Designing a minibinder for a DUF2487 domain-containing protein

The target is a DUF2487 domain-containing protein from Bacillales.

Target sequence: MKWNPQDVEVYLQSKEYVDTAVIPLLPVAFDSEMGQAAAMSEFITLVTGQLERQFKGRILLLPGFSYLKIVEEENTFTNLLDWETQLKSNGFKHIFYLTSDVFWKPFDDRLSGSLIWIPSIPLETMQESMKISVVESQVKQMINLFTREWHEKE

Starting binder sequence: DEVSNVRLIFADDVMKNYLFEADGKGYLLVVVNDKGERRFFVYPRLDDGDSFSNVPDEVDEDAGQQVWDEHKDYVEDDAEDDQ

Predicted structure:
């Protein structure tokens, strides 16, 4: 399920099956770090998009959580925690956060959801067919993480 | 550089991921393979953490090949060995 009116209508009729939220964590920076932040955001967006395709009917892929790298870390975390609170109160049993940014590492134990770090691969230097293959391979690596988390919490 | 403690942690026909150590430092190696053309991305482990650098160092094919030739027997198996 993706964040659009059609998929949301289906989600509202299927809440007991769609028990998992996926939140892309998308860094925003300017000047010298702007290119790196954009590359990370592209990679996470493509991976989470393919991940939704892989797990049709169980996950809701939320809009990306965009955060400014310059904003104080505690304020950024508190905003994400507000999202987590809302998701839990709306019946999501499993919450996955996907990032390539080490910024989130100190907050791992303070989230009840699962924070997943993946290495950002510079897709902009690759042919289009290679980009697709790399994204698909990255999703294969994550299947076991999701399957394990689903088994342990059920 | 002395490469040690090489572990294959993921493999398919597109990517192979390894953990390794060199000079007391940990690294992640991501090998991307497109029809025999290989690219090698190295991610240094950050100080006293489980995290890796956000930015890879891409090494060329010759450097990547030379680094792993000494440990080819440890890294050519496609199975994660955990039973």
């Amino acid at each position: 399920m993706k964040w659009n009116p059609q998929d949301v209508e289906v989600y509202l009729q299927s809440k007991e099956y769609v028990d998992t939220a996926v939140i892309p964590l998308l860094p925003v920076a300017f000047d010298s770090e702007m290119g790196q932040a954009a590359a990370m955001s592209e990679f996470i967006t493509l991976v989470t998009g393919q991940l939704e395709r892989q797990f049709k009917g169980r996950i809701l892929l939320l809009p990306g959580f965009s955060y400014l790298k310059i904003v104080e870390e505690e304020n950024t975390f508190t905003n994400l925690l507000d999202w987590e609170t809302q998701l839990k109160s709306n019946g999501f049993k499993h919450i996955f956060y996907l990032t390539s940014d080490v910024f989130w590492k100190p907050f791992d134990d303070r989230l009840s959801g699962s924070l997943i770090w993946i290495p950002s691969i510079p897709l902009e230097t690759m042919q289009e067919s290679m980009k697709i293959s790399v994204v698909e391979s990255q999703v294969k690596q994550m299947i076991n993480l999701f399957t394990r988390e689903w088994h342990e919490k059920e | 550089d002395e490469v040690s403690n090489v572990r294959l942690i993921f493999a398919d026909d597109v990517m192979k991921n390894y953990l390794f150590e060199a000079d007391g430092k940990g690294y992640l190696l991501v090998v991307v393979n497109d029809k025999g053309e290989r690219r090698f991305f190295v991610y240094p482990r950050l100080d006293d953490g489980d995290s890796f650098s956000n930015v890879p160092d891409e090494v060329d094919e010759d450097a990547g090949q030379q680094v792993w030739d000494e440990h080819k027997d440890y890294v050519e198996d496609d199975a994660e060995d955990d039973q």

All structures and outcomes here are computed predictions, not measurements.

1. What do the binder replacements D50→G/V75→T/A79→V/D82→L do? They are predicted to be neutral, so the starting binder remains the parent sequence. Loop position 50 only grazes target K105 with either residue, and the others make no lasting contact.

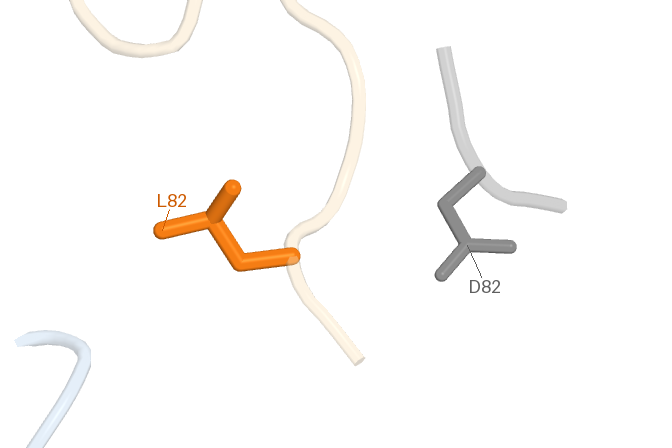
D82→L, overlaid with the old side chain gray and the new orange; target residues, elsewhere blue, are too distant to appear. Dashes in these pictures mark polar contacts in a single prediction; some don't hold up in repeat predictions, and the text doesn't count them.

2. How does F10→L/R39→I/V55→I fare? It ranks far worse. In the parent sequence, F10 lies against target K140 and Q141, R39 hydrogen-bonds to target T125, and V55 meets target Q36. Leucine may cover less surface than the ring, but without a reliable pose the cause stays open.

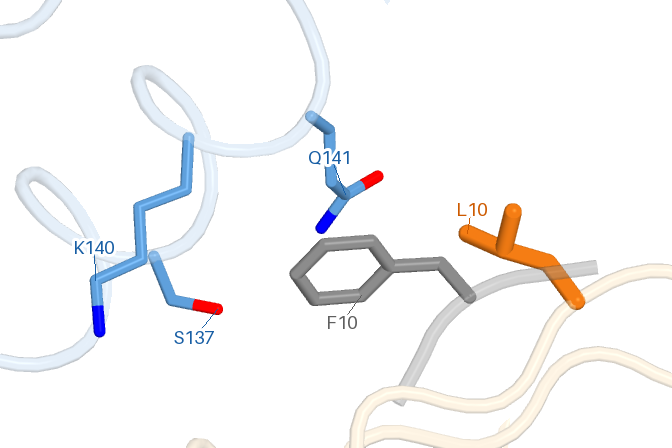
F10→L on the parent's pose, beside target S137, K140 and Q141.

3. What about D12→H/M15→L/P56→G? The prediction is strongly deleterious, and the binder's placement is uncertain. Histidine probably forfeits D12's salt bridge to target K140, while branched leucine may fit less well than flexible M15 among target I121, V134 and S137.

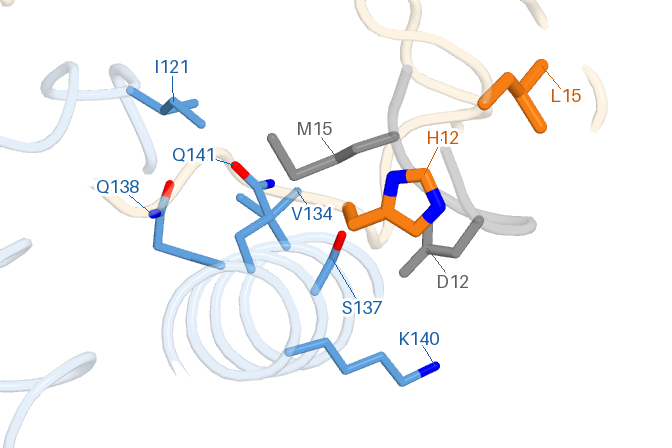
M15→L and D12→H on the parent's pose, near target I121, V134, S137 and K140.

4. Does V14→T/N17→T/Y43→F make a difference? The ranking hardly moves. T14 still meets target S133 and V134, and F43 keeps its ring on target P119. Hydrogen bonds to target Q141 and the S120 backbone disappear, suggesting that neither is essential.

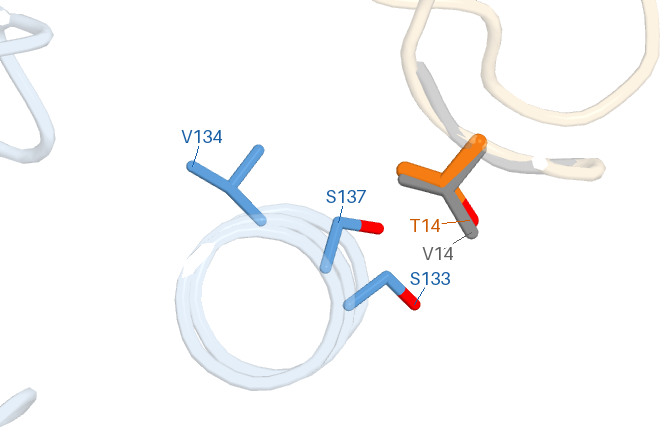
V14→T beside target S133, V134 and S137.

5. Where does V14→I/V30→K/D50→Y land? This candidate ranks worse. Positions 14 and 50 keep their contacts, and K30 adds hydrogen bonds to target Q138 and the P119 backbone. However, binder M15 loses target V134, and placing a charge against hydrophobic target I121 may be costly.

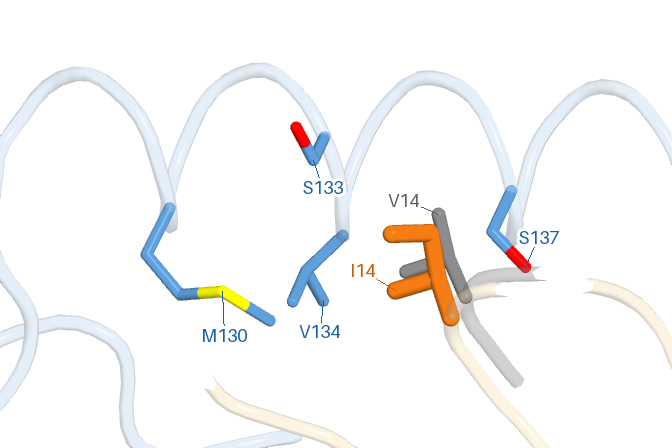
V14→I beside target M130, S133, V134 and S137.

6. What follows from D12→Q/V14→Q/R39→Y/S51→Y? It ranks far worse, with no dependable pose to inspect. Glutamine removes the charge facing target K140, and tyrosine may be too bulky where little S51 rests on target V102.

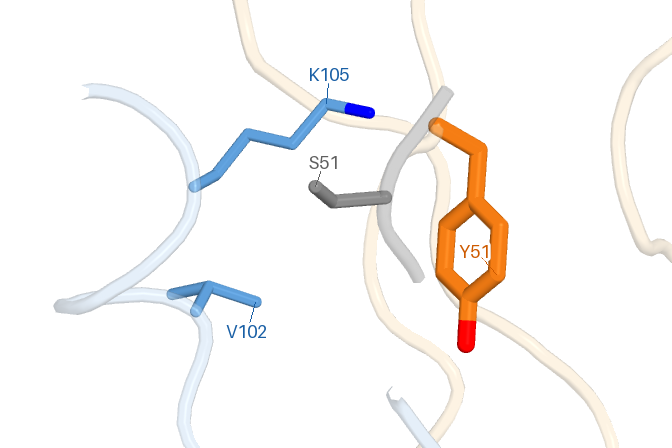
S51→Y on the parent's pose, near target V102 and K105.

7. And F10→M/V30→M/V32→F/S51→D? These replacements are predicted to be strongly deleterious. The two valines share a strand, V30 facing target P119 and V32 facing target M130 and V134. Enlarging both could crowd that surface, though the modelled complex is too uncertain to confirm it.

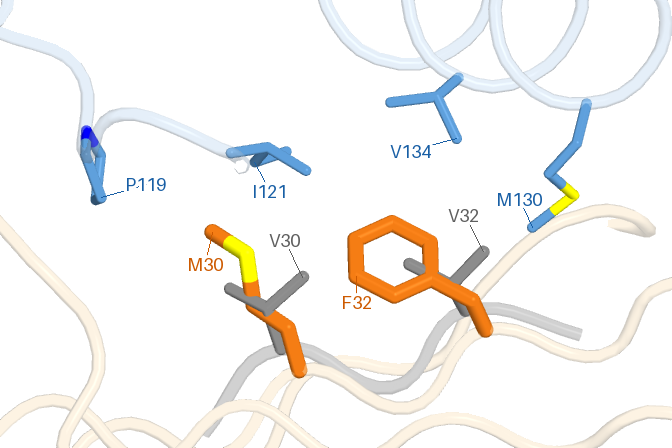
V32→F and V30→M with target P119, I121, M130 and V134.

8. How does D12→E/N17→D/L28→K/S51→A compare? It ranks far worse and cannot be placed reliably. New charges arrive where N17 bonds to target Q141 and L28 covers target P119. They plausibly matter more than the milder replacements, but none is tested alone.

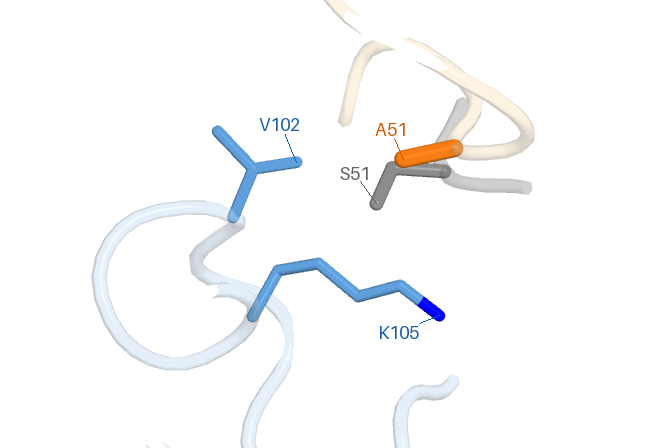
S51→A on the parent's pose, near target V102 and K105.

9. What would you expect of N17→Q/V32→I/V55→A? It ranks better and becomes the parent sequence. Q17 preserves the hydrogen bond to target Q141, I32 stays on target M130 and V134, and A55 eases away from target Q36. Isoleucine's extra carbon may fill the hydrophobic patch more snugly, although the credit cannot be divided.

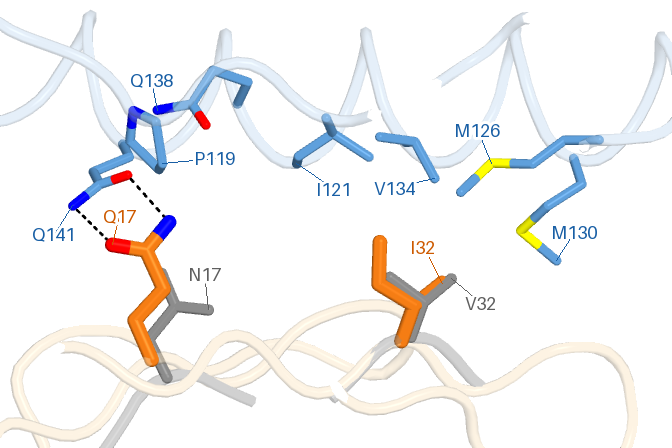
V32→I and N17→Q with target M126, M130, V134 and Q141.

10. What does F40→Y/D50→E/Y74→L do? It is predicted to be beneficial, and all three replacements are carried forward. E50 forms a salt bridge with target K105, presumably because glutamate reaches farther than aspartate. Binder D34 also gains a hydrogen bond to target S133. Positions 40 and 74 lie off the interface, but could contribute indirectly.

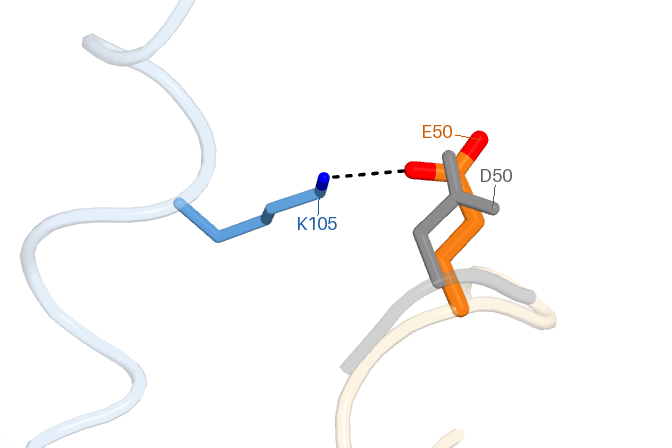
D50→E beside target K105.

11. How about F10→Y/E37→Q/F41→L/E50→L? The candidate ranks worse. L50 touches target K105 but cannot pair with its charge, L41 loses target M126, and Q37 leaves target M130. Y10 bonds to the backbone of target S137, while binder D12 loses its bridge to target K140. Reduced charge pairing and packing probably outweigh the new bond.

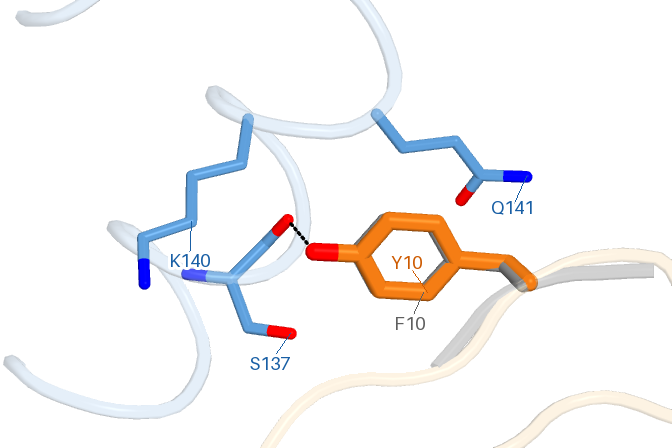
F10→Y beside target S137, K140 and Q141.

12. Where does E37→L/F41→Y/E50→A lead? The predicted effect is deleterious. Alanine gives up the salt bridge to target K105, Y41 keeps target P122 but not M126, and binder positions 32 and 37 both lose target M130. Any of these losses could contribute.

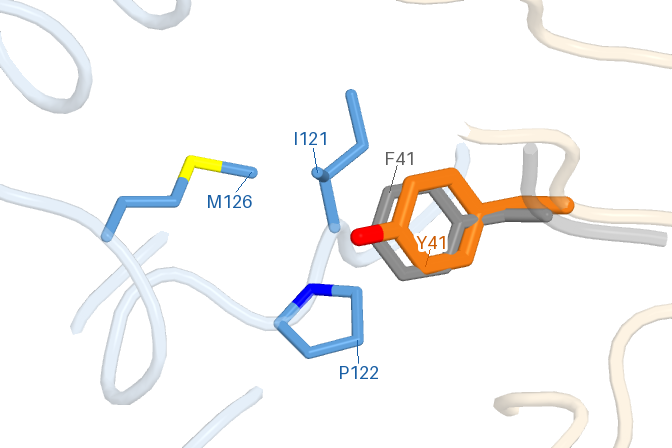
F41→Y beside target I121, P122 and M126.

13. What happens with Q17→E/V30→M/E37→L/S51→Q? It ranks far worse, even though E17 adds a hydrogen bond to target Q138 and M30 reaches target I121. Binder M15 loses that same isoleucine and L28 loses target W117, so the longer methionine may disturb its neighbours' packing.

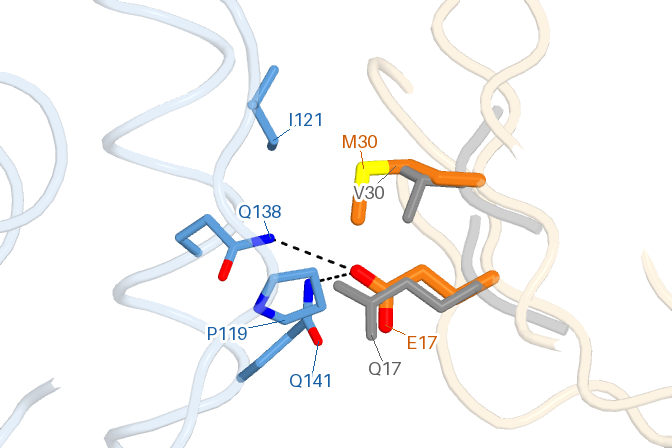
Q17→E and V30→M with target P119, I121, Q138 and Q141.

14. Does S4→E/E37→N/D60→Y/A63→L change anything? Yes, it ranks better and takes over as the parent sequence. None of the new residues holds a steady contact, and position 37 gives up target M130. Binder V30 and F41 gain target I121, but other contacts vanish, so the interface offers no clear explanation.

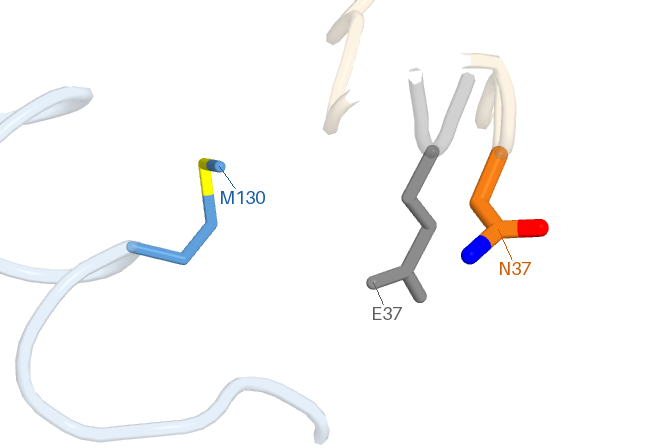
E37→N near target M130.

15. What comes of D1→N/K35→D/D82→Y? The set is predicted to be neutral and is not kept. Y82 brushes target L145 and R148, and binder D81 gains a salt bridge to that arginine, while A55 loses target Q36. These tail contacts seem to add little.

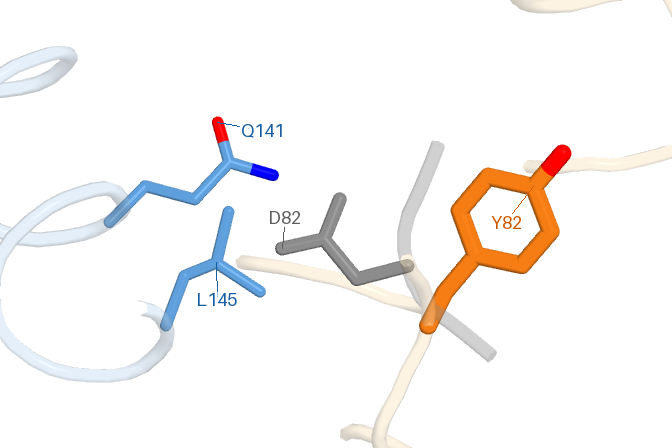
D82→Y near target Q141 and L145.

16. How does R39→L/V59→A/V75→T fare? It ranks level with the parent sequence, which stays. Positions 59 and 75 are off the interface. Leucine cannot make arginine's hydrogen bond to target T125 and only skims target M126, so that bond appears dispensable.

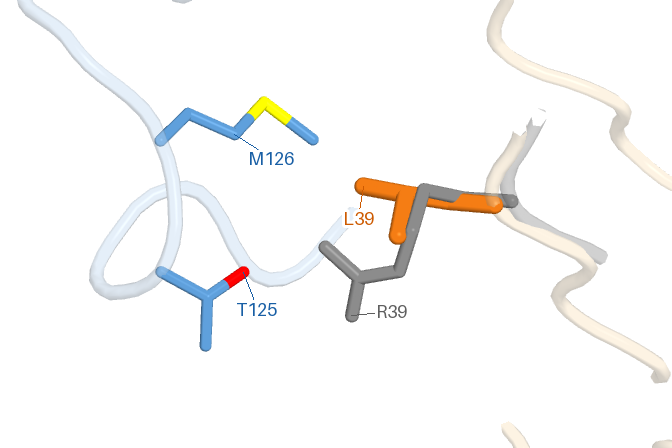
R39→L beside target T125 and M126.

17. What about V14→H/R39→E/F52→A/E80→R? This combination ranks worse. H14 loses target V134, and E39 no longer bonds to target T125. A52 still meets target W117, but binder S51 and N54 lose packing against target V102, hinting that the F52 ring supports their loop.

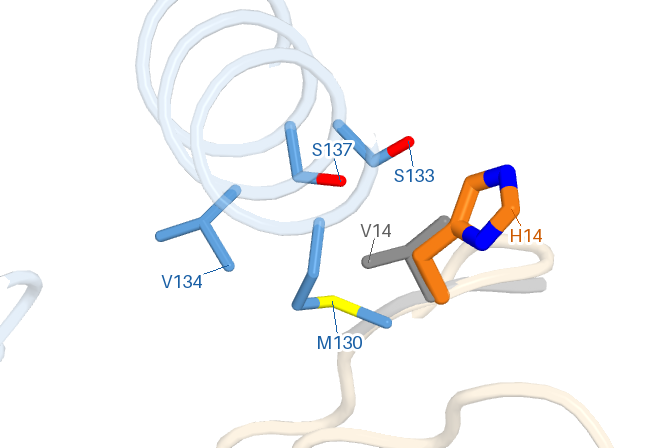
V14→H beside target M130, S133, V134 and S137.

18. And V14→E/D34→T/S51→D/N54→T? The predicted effect is strongly deleterious. N54 hydrogen-bonds to target D101 and the V102 backbone, whereas threonine, lacking the amide, retains only packing on target M40. E14 and T34 also loosen their contacts. A new salt bridge from D51 to target K105 apparently cannot compensate.

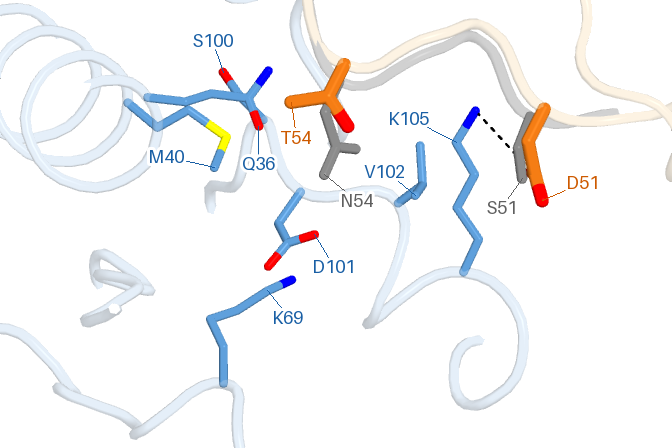
N54→T and S51→D with target M40, D101, V102 and K105.

The best design is candidate 14, which includes the replacements from candidates 9 and 10. It ranks far better than the start and has a confidently predicted interface.

Final sequence: DEVENVRLIFADDVMKQYLFEADGKGYLLVVINDKGNRRYFVYPRLDDGESFSNAPDEVYEDLGQQVWDEHKDLVEDDAEDDQ

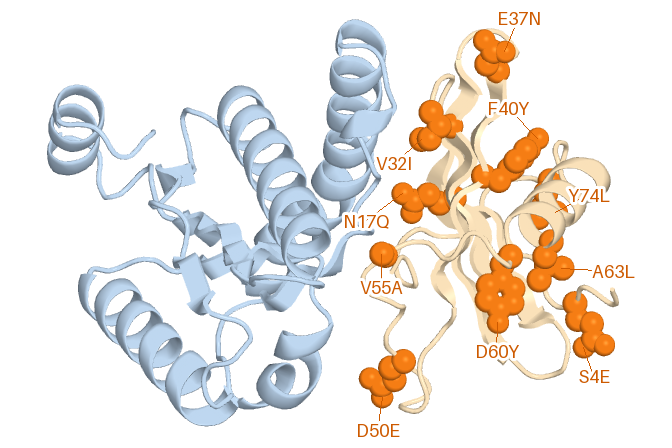
The final complex, with the target pale blue, the binder pale orange and side chains that differ from the start as orange spheres.

What, then, does this target want? The predictions favor a hydrophobic sheet, with binder M15, L28, V30, I32, F41 and Y43 covering target W117, P119, I121, P122, M126 and V134. Modest aliphatic side chains suit binder positions 30 and 32, phenylalanine suits 10 and 41, and a small branched residue suits 14. Around this core, they favor binder D12 opposite target K140, E50 opposite target K105, a neutral Q17 at target Q141, and the N54 amide at target D101 and V102, with small S51 and aromatic F52 in the same binder loop.

Because replacements always come in groups, the cautions are inferences. The predictions favor avoiding charges at binder positions 17, 28 and 30, much greater bulk at 30, 32 or 51, and new polar contacts bought at the expense of existing packing.